Nanobody mutations against a Bacteroidota DsbD N-terminal domain-containing protein

The target was a thiol:disulfide interchange protein DsbD N-terminal domain-containing protein from Bacteroidota, possibly a single domain of it.

Target sequence: MKKYIITGIFLLAANFLFAQIQNPVSWTTSSKKINDKTYEVHLTANLNSGWHIYSQHTPEGGPVPTSLTFTKNPLVTVEGKAKEVGKLEQHVEPLFGNIDVKQFSNKVDFVQLVKLKAPVKTSVNVAVEFMVCNDKQCLPPKTEKLSVALN

Starting nanobody, numbered sequentially along the chain: EVQLQASGGGFVQPGGSLRLSCAASGSPISKYDVGWFRQAPGKEREFVSAISNDADSTSYYADSVKGRFTISRDNSKNTVYLQMNSLRAEDTATYYCAPLDERLNSDDDDYWGQGTQVTVSS

Predicted structure:
Amino acid sequence: MKKYIITGIFLLAANFLFAQIQNPVSWTTSSKKINDKTYEVHLTANLNSGWHIYSQHTPEGGPVPTSLTFTKNPLVTVEGKAKEVGKLEQHVEPLFGNIDVKQFSNKVDFVQLVKLKAPVKTSVNVAVEFMVCNDKQCLPPKTEKLSVALN
Amino acid sequence: EVQLQASGGGFVQPGGSLRLSCAASGSPISKYDVGWFRQAPGKEREFVSAISNDADSTSYYADSVKGRFTISRDNSKNTVYLQMNSLRAEDTATYYCAPLDERLNSDDDDYWGQGTQVTVSS
Repeated sequence: MKKYIITGIFLLAANFLFAQIQNPVSWTTSSKKINDKTYEVHLTANLNSGWHIYSQHTPEGGPVPTSLTFTKNPLVTVEGKAKEVGKLEQHVEPLFGNIDVKQFSNKVDFVQLVKLKAPVKTSVNVAVEFMVCNDKQCLPPKTEKLSVALN
Repeated sequence: EVQLQASGGGFVQPGGSLRLSCAASGSPISKYDVGWFRQAPGKEREFVSAISNDADSTSYYADSVKGRFTISRDNSKNTVYLQMNSLRAEDTATYYCAPLDERLNSDDDDYWGQGTQVTVSS
């Protein structure tokens, strides 16, 4: 009885640790110089098979749309919203009150145009709030903090 | 419309210190991100330091001055300061302060003002 109880506690602890490691999205970053003052900032979400992330343009009342918040850098102007480069999947979702859900699977690149105010090397810091789901579950919304050098 | 006036330049020996002032008039300096720039004879104007108008007053520095120069903001005196320590001959230039906006890409004399001369020489 004591031997099996100790073994049972160890197995439960191991399962708890594995459950906390679930992370079906990884973020990568890069920048592309367009001209002397203008850069593209690329924030790329790479999703495990069966998982999806939601467009910045998904309406309220459903899953959390992706949003980008740039930390103020007085040397940089962040211009407009990021462009979404990926295969857009769109449907009206009855479970969310018939909202028009817009999402991406596999990979999506959020491309933000930024301009330098001065001829200086600097970086941008961005917080990306997002939600990912598969057919069985949604994970809680998460914020990824990213820093991208403007070379 | 804000007007920024740079002052506090002078002659100093290598290793010496100076503090430059950027005083605002016509509008509170608290509304602006402010930058320091410098121009030596025959060279282009280059960035030195900047301070944001956010609650943290985040500071930015060119690599050539990091660890030697400190920018600060005193909204109660309507002034931004540049403390310059460990001065070197290559710091010799006319120093300008300006609000950080699109006019940075111009030679508008009203925007840049007269500046203040810093000369580092033995």

All structures and binding outcomes here came from computer prediction, and none was measured.

Round 1. Binder Ser52 to Leu and Leu100 to Tyr were together expected to reduce affinity relative to the starting design, the running best. Ser52 in CDR2 and Leu100 in CDR3 had both rested against target Pro74, and the variant had no reliable binding pose. Two larger side chains may have crowded the proline ring.

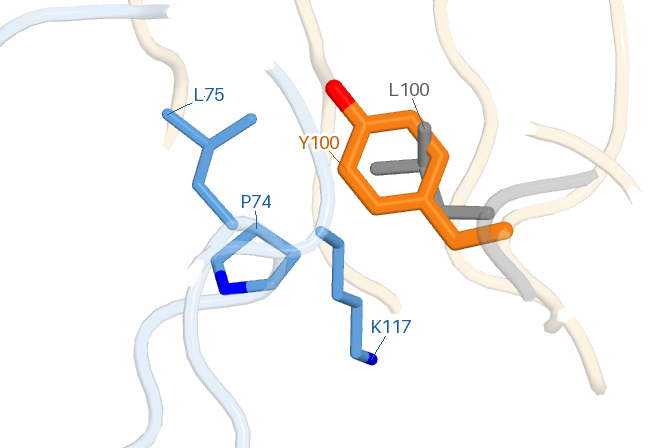
Leu100 to Tyr, overlaid on the earlier pose near target Pro74, Leu75 and Lys117, with the old side chain gray, the new one orange and target residues blue. In every panel, a dashed line is a polar contact in that particular model; the text follows the consensus of the predictions, so the two can differ.

Round 2. Ser52 to Gly with Leu100 to Asn was expected to reduce affinity. No convincing complex emerged. Glycine has no side chain and asparagine is polar, so the pair may have left the nonpolar ring of target Pro74 poorly covered.

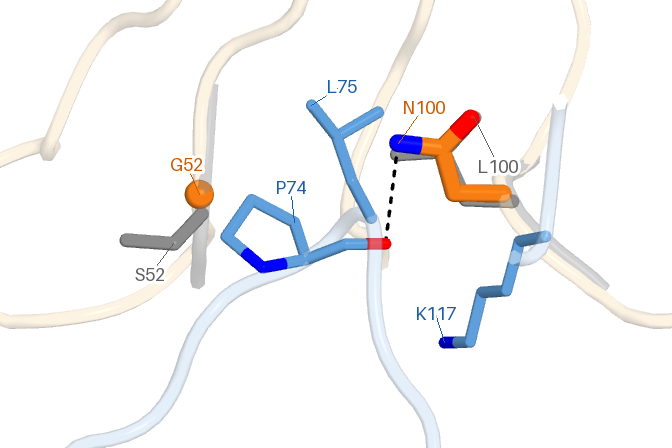
Ser52 to Gly and Leu100 to Asn, with target Pro74, Leu75 and Lys117.

Round 3. For Ser52 to Ile and Leu100 to Glu, the expectation was reduced affinity. The binder's placement was again uncertain. A branched side chain and a carboxylate had replaced two contacts with target Pro74, and either added bulk or the cost of burying a charge could have been responsible.

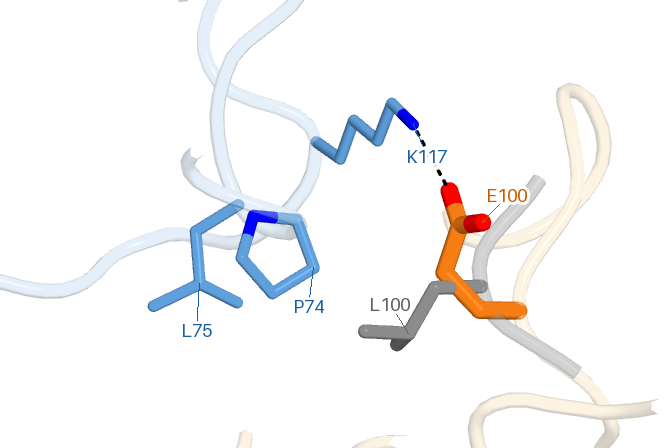
Leu100 to Glu, with target Pro74, Leu75 and Lys117.

Round 4. Asp54 to Phe, in CDR2, and Leu104 to Gln, in CDR3, were expected to lower affinity. Asp54 had only grazed target Lys72, while Leu104 had lain against target Lys117. The mutations removed a negative charge near one lysine and a nonpolar contact with the other, but without a dependable pose the cause stayed unclear.

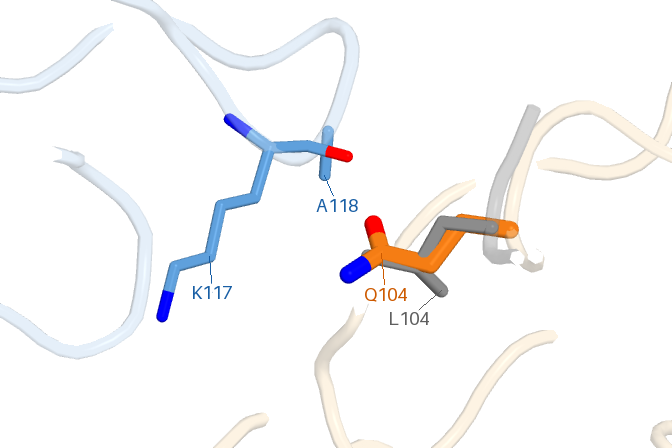
Leu104 to Gln, overlaid on the earlier pose beside target Lys117 and Ala118.

Round 5. Pairing Ser52 to Thr with Leu100 to Tyr was expected to reduce affinity. Neither original contact with target Pro74 could be followed into a trustworthy complex. Threonine is a much milder replacement for serine than the leucine of round 1, which cast suspicion on the shared Tyr100 without isolating it.

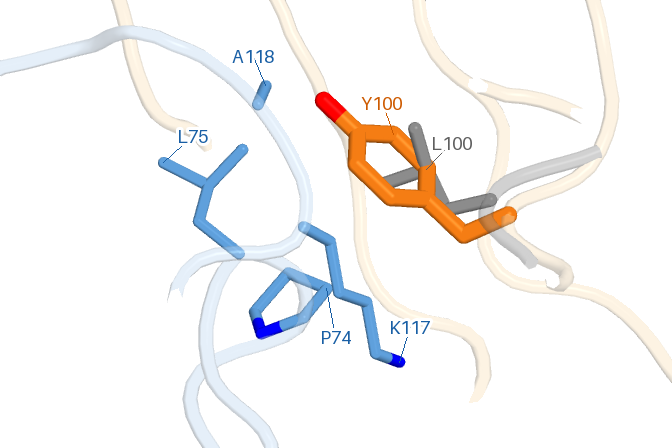
Leu100 to Tyr, overlaid on the earlier pose with target Pro74, Leu75, Lys117 and Ala118.

Round 6. Asn53 to Tyr and Leu100 to Arg gave an expected reduction in affinity, and the variant could not be placed with confidence. Asn53 in CDR2 had hydrogen-bonded to target Lys72, and Leu100 had covered target Pro74. Tyrosine may have been too long to keep that bond, while arginine brought positive charge toward a lysine-rich surface.

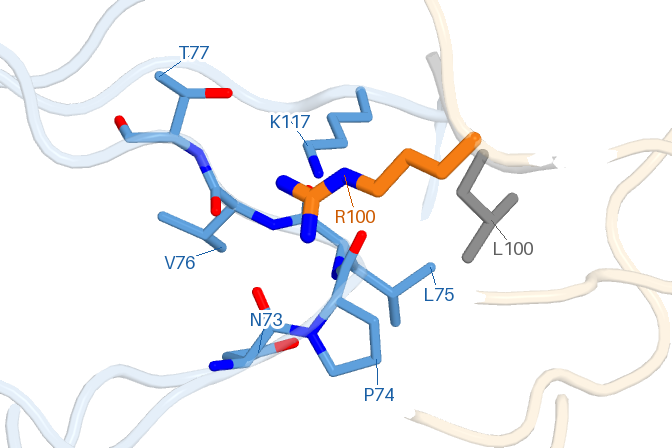
Leu100 to Arg, overlaid on the earlier pose near target Asn73 through Thr77 and Lys117.

Round 7. Leu100 to Val with Leu104 to Ser was expected to leave affinity about unchanged. Position 100 traded its contact with target Pro74 for one with target Lys117, which Ser104 now only brushed. Valine may have made up for the lost Leu104 packing against the lysine's hydrocarbon stem. The starting design remained the running best.

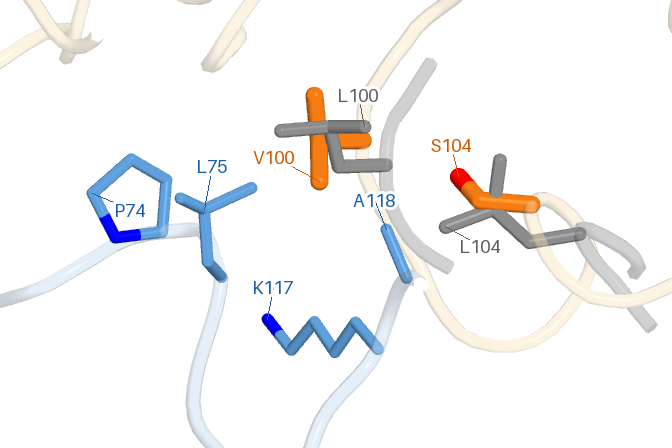
Leu100 to Val and Leu104 to Ser, with target Pro74, Leu75, Lys117 and Ala118.

Round 8. Asp33 to Glu, in CDR1, and Asp54 to Gln were expected to enhance affinity, and both were carried into a new running best. Asp33 had formed a salt bridge with target Lys72 and packed against target Pro74, whereas Glu33 only skimmed the proline. Gln54 made no lasting contact. The binder shifted, losing the Asn53 hydrogen bond to target Lys72 and the packing of Ser52 and Phe47 on target Pro74 and Val120, respectively. In exchange, framework Phe37 met target Leu75 and Val120, and framework Arg45 also reached that valine. The benefit plausibly came from this new hydrophobic packing.

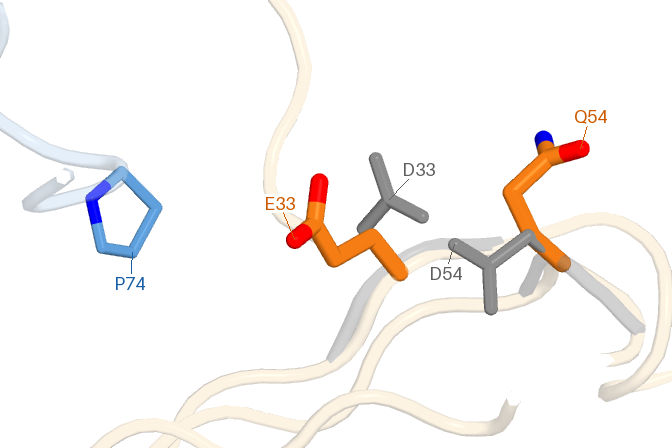
Asp33 to Glu and Asp54 to Gln near target Pro74, with the old binder overlaid on the new pose.

Round 9. Leu100 to Arg and Asn105 to Ser were expected to reduce affinity sharply from the new running best. Leu100 had still touched target Pro74, and Asn105 in CDR3 had hydrogen-bonded to target Lys37. No credible pose remained. As in round 6, arginine may have suited this positively charged surface poorly, though the serine could also have contributed.

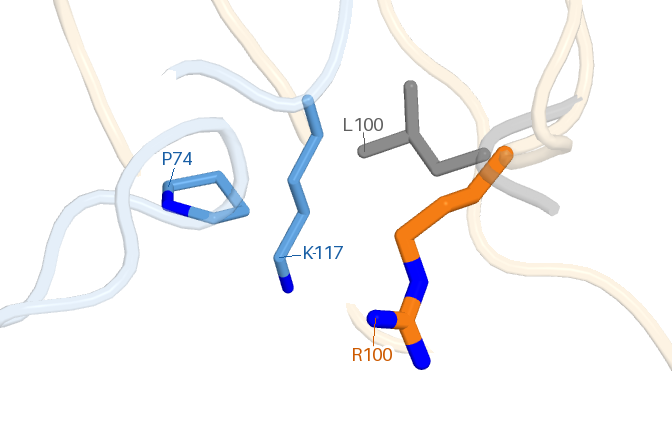
Leu100 to Arg, overlaid on the earlier pose beside target Pro74 and Lys117.

Round 10. With Gln54 to Asp and Ser57 to Gly, essentially no change in affinity was expected. Neither CDR2 position held a steady target contact before or after, although framework Glu44 gained packing against target Lys121. The running best was kept. That Asp54 could return without evident cost suggested that Gln54 had mattered little in round 8.

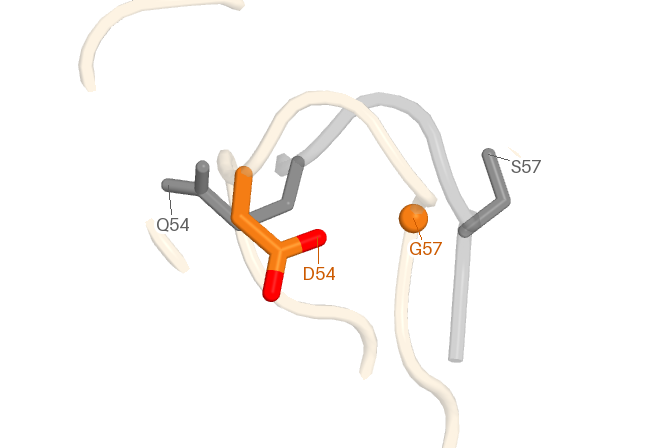
Gln54 to Asp and Ser57 to Gly, with no target residue close enough to be drawn.

Round 11. Lys31 to Arg and Glu33 to Asp, both in CDR1, were expected to reduce affinity. Position 31 stayed clear of the target. Asp33 regained its salt bridge with target Lys72 and its packing on target Pro74, and the other contacts lost in round 8 returned. However, binder Phe37 let go of target Leu75 and Val120, and binder Arg45 left the valine. The shorter acid seemed to favor the original pose at the expense of framework packing.

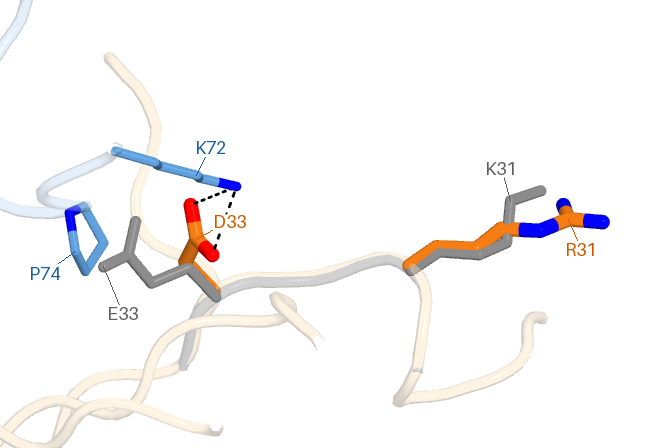
Lys31 to Arg and Glu33 to Asp with target Lys72 and Pro74, the old binder overlaid on the new pose.

Round 12. Asn105 to Tyr with Ser106 to Tyr was expected to have little effect on affinity. Tyr105 replaced the hydrogen bond to target Lys37 with packing against target Lys37 and Lys117. Ser106 had just reached target Pro119, and Tyr106 found no stable partner. An aromatic ring along the lysines may have been a fair exchange for the hydrogen bond, and the running best stood.

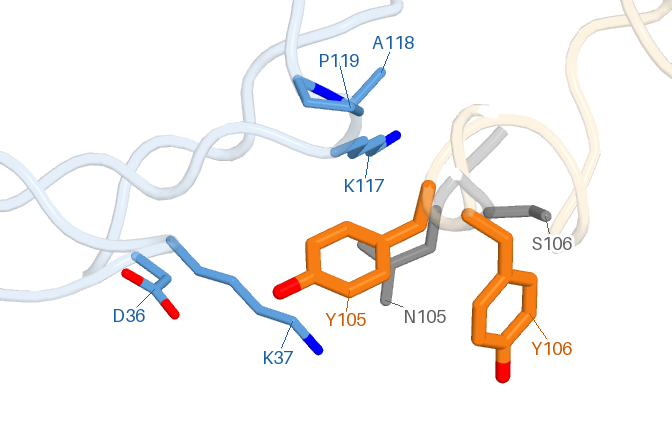
Asn105 to Tyr and Ser106 to Tyr, with target Asp36, Lys37, Lys117, Ala118 and Pro119.

Round 13. A large drop in affinity was expected from Leu100 to Ile and Asn105 to Asp. The former contacts with target Pro74 and Lys37 gave way to an unresolved pose. Those contacts did not explain the result, since isoleucine remains hydrophobic and aspartate could in principle pair with lysine.

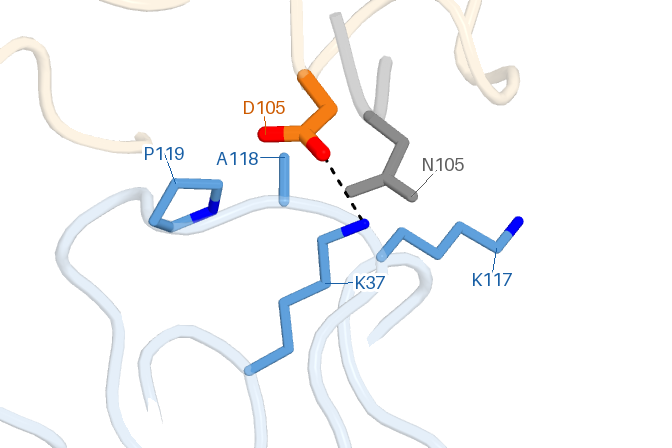
Asn105 to Asp, with target Lys37, Lys117, Ala118 and Pro119.

Round 14. Leu100 to Ala and Leu104 to Ile were expected to reduce affinity greatly. The leucines had leaned on target Pro74 and Ala118, respectively, and the variant had no well-defined pose. Alanine may have been too short to fill the space, and the earlier branching of isoleucine may have altered the fit of the loop.

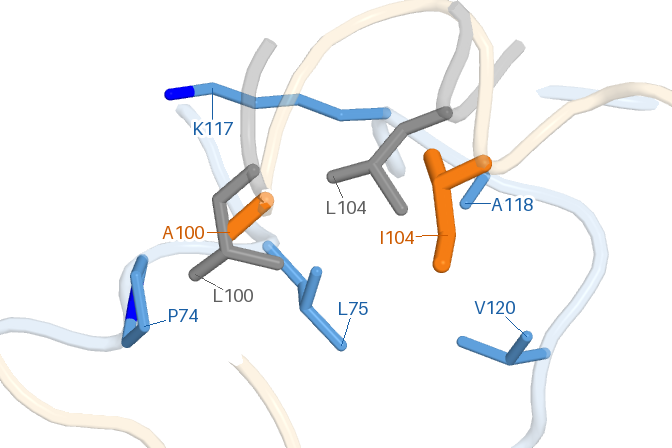
Leu100 to Ala and Leu104 to Ile, overlaid on the earlier pose with target Pro74, Leu75, Lys117, Ala118 and Val120.

Round 15. Glu33 to Asp and Asp101 to Gly, the latter in CDR3, were expected to enhance affinity greatly, and the variant became the running best. The pose moved, and position 33 went from a glancing contact with target Pro74 to a salt bridge with target Lys117. Asp101 had lacked a steady partner, but Gly101 formed a backbone-to-backbone hydrogen bond with that same lysine. Binder Phe37 gained target Ala118. At target Lys121, packing and a salt bridge from binder Glu44 replaced packing from Glu46 and backbone hydrogen bonds from Arg45 and Phe47. Since Asp33 had fared differently in round 11, glycine may have let the loop approach closely enough to support this arrangement.

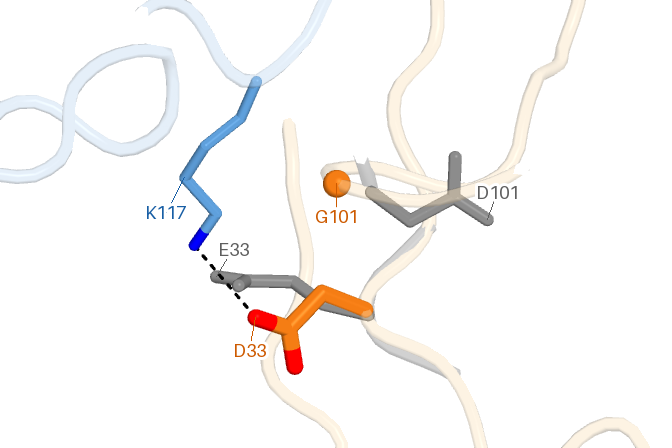
Glu33 to Asp and Asp101 to Gly beside target Lys117, with the old binder overlaid on the new pose.

Round 16. Asp33 to Ala with Leu100 to Val was expected to reduce affinity severely. Both original residues had engaged target Lys117, Asp33 by a salt bridge and Leu100 by packing, and no reliable pose survived. Valine had been tolerated in round 7, which made the lost charge the likelier cause, although that round involved a different pose.

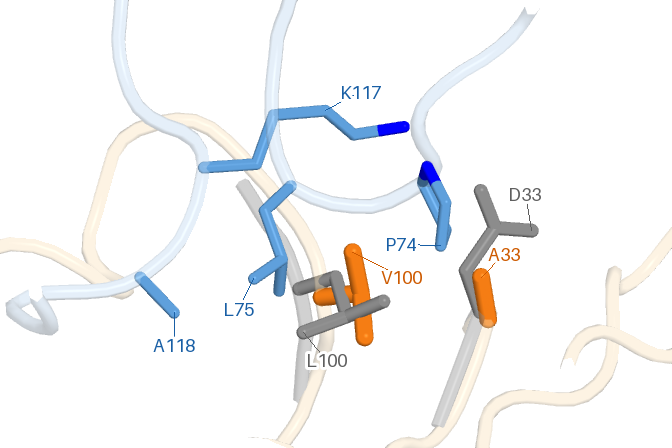
Asp33 to Ala and Leu100 to Val, overlaid on the earlier pose with target Pro74, Leu75, Lys117 and Ala118.

Round 17. Gly101 to Asp and Leu104 to Tyr were expected to reduce affinity. Asp101 lost the backbone hydrogen bond and only grazed target Lys117. Tyr104 kept the leucine's contacts with target Lys37, Lys117 and Ala118 and added target Leu116 and Pro119. Yet the binder shifted: Asp33 returned to target Lys72 and Pro74, Phe47 met target Ala118, Phe37 left target Leu75 and Val120, and Glu44 stopped packing on target Lys121. The wider reach of tyrosine apparently did not offset these losses.

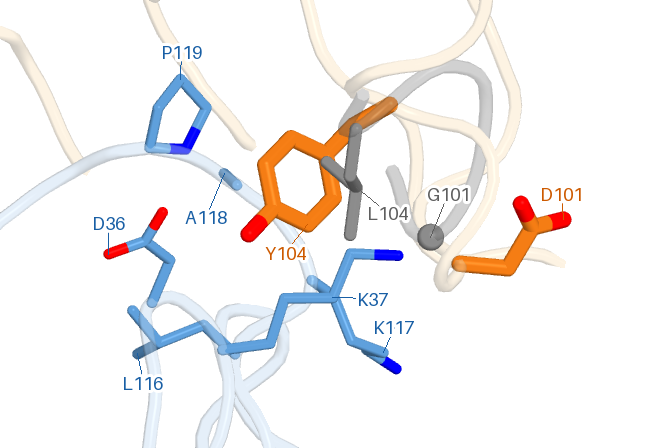
Gly101 to Asp and Leu104 to Tyr, with target Asp36, Lys37 and Leu116 through Pro119.

The best design overall came from round 15. It differed from the start only by Asp54 to Gln and Asp101 to Gly, and was expected to have much higher affinity, with moderate confidence in the predicted interface.

Final sequence: EVQLQASGGGFVQPGGSLRLSCAASGSPISKYDVGWFRQAPGKEREFVSAISNQADSTSYYADSVKGRFTISRDNSKNTVYLQMNSLRAEDTATYYCAPLGERLNSDDDDYWGQGTQVTVSS

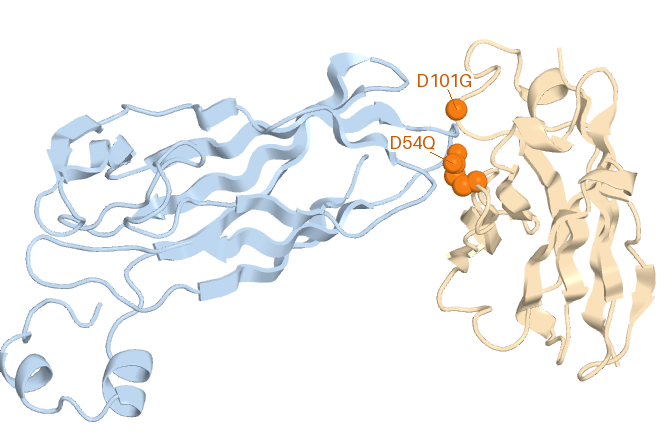
The whole final complex, with the target pale blue, the binder pale orange and side chains that differ from the start as orange spheres.

The predictions favored a binder that gripped target Lys117 in several ways: a short acid at position 33 for its charge, leucines at 100 and 104 against its side chain, and glycine at 101 for close backbone hydrogen bonding. Leu104 also covered target Lys37 and Ala118, and an acid at binder position 44 paired with target Lys121.

They also favored nonpolar cover for the target's hydrophobic loop residues, supplied mostly by the framework. Binder Phe37 covered target Leu75, Ala118 and Val120, while Phe47, Ala50 and Tyr60 met target Pro74. Binder Tyr111 and Trp112 lay on target Pro119, and Arg45 and Trp112 on target Val120. Binder positions 54, 57 and 106 appeared tolerant of the changes tried.

The predictions argued against removing the acid at binder position 33, restoring aspartate at 101, or putting bulky, polar, charged or very small residues at 100, where even isoleucine appeared in a poorer variant. Every mutation came paired with another, so these preferences remained inferences. Designs that gave up the Phe37 packing on target Leu75 and Val120 were expected to bind less well, even when they gained a salt bridge to target Lys72.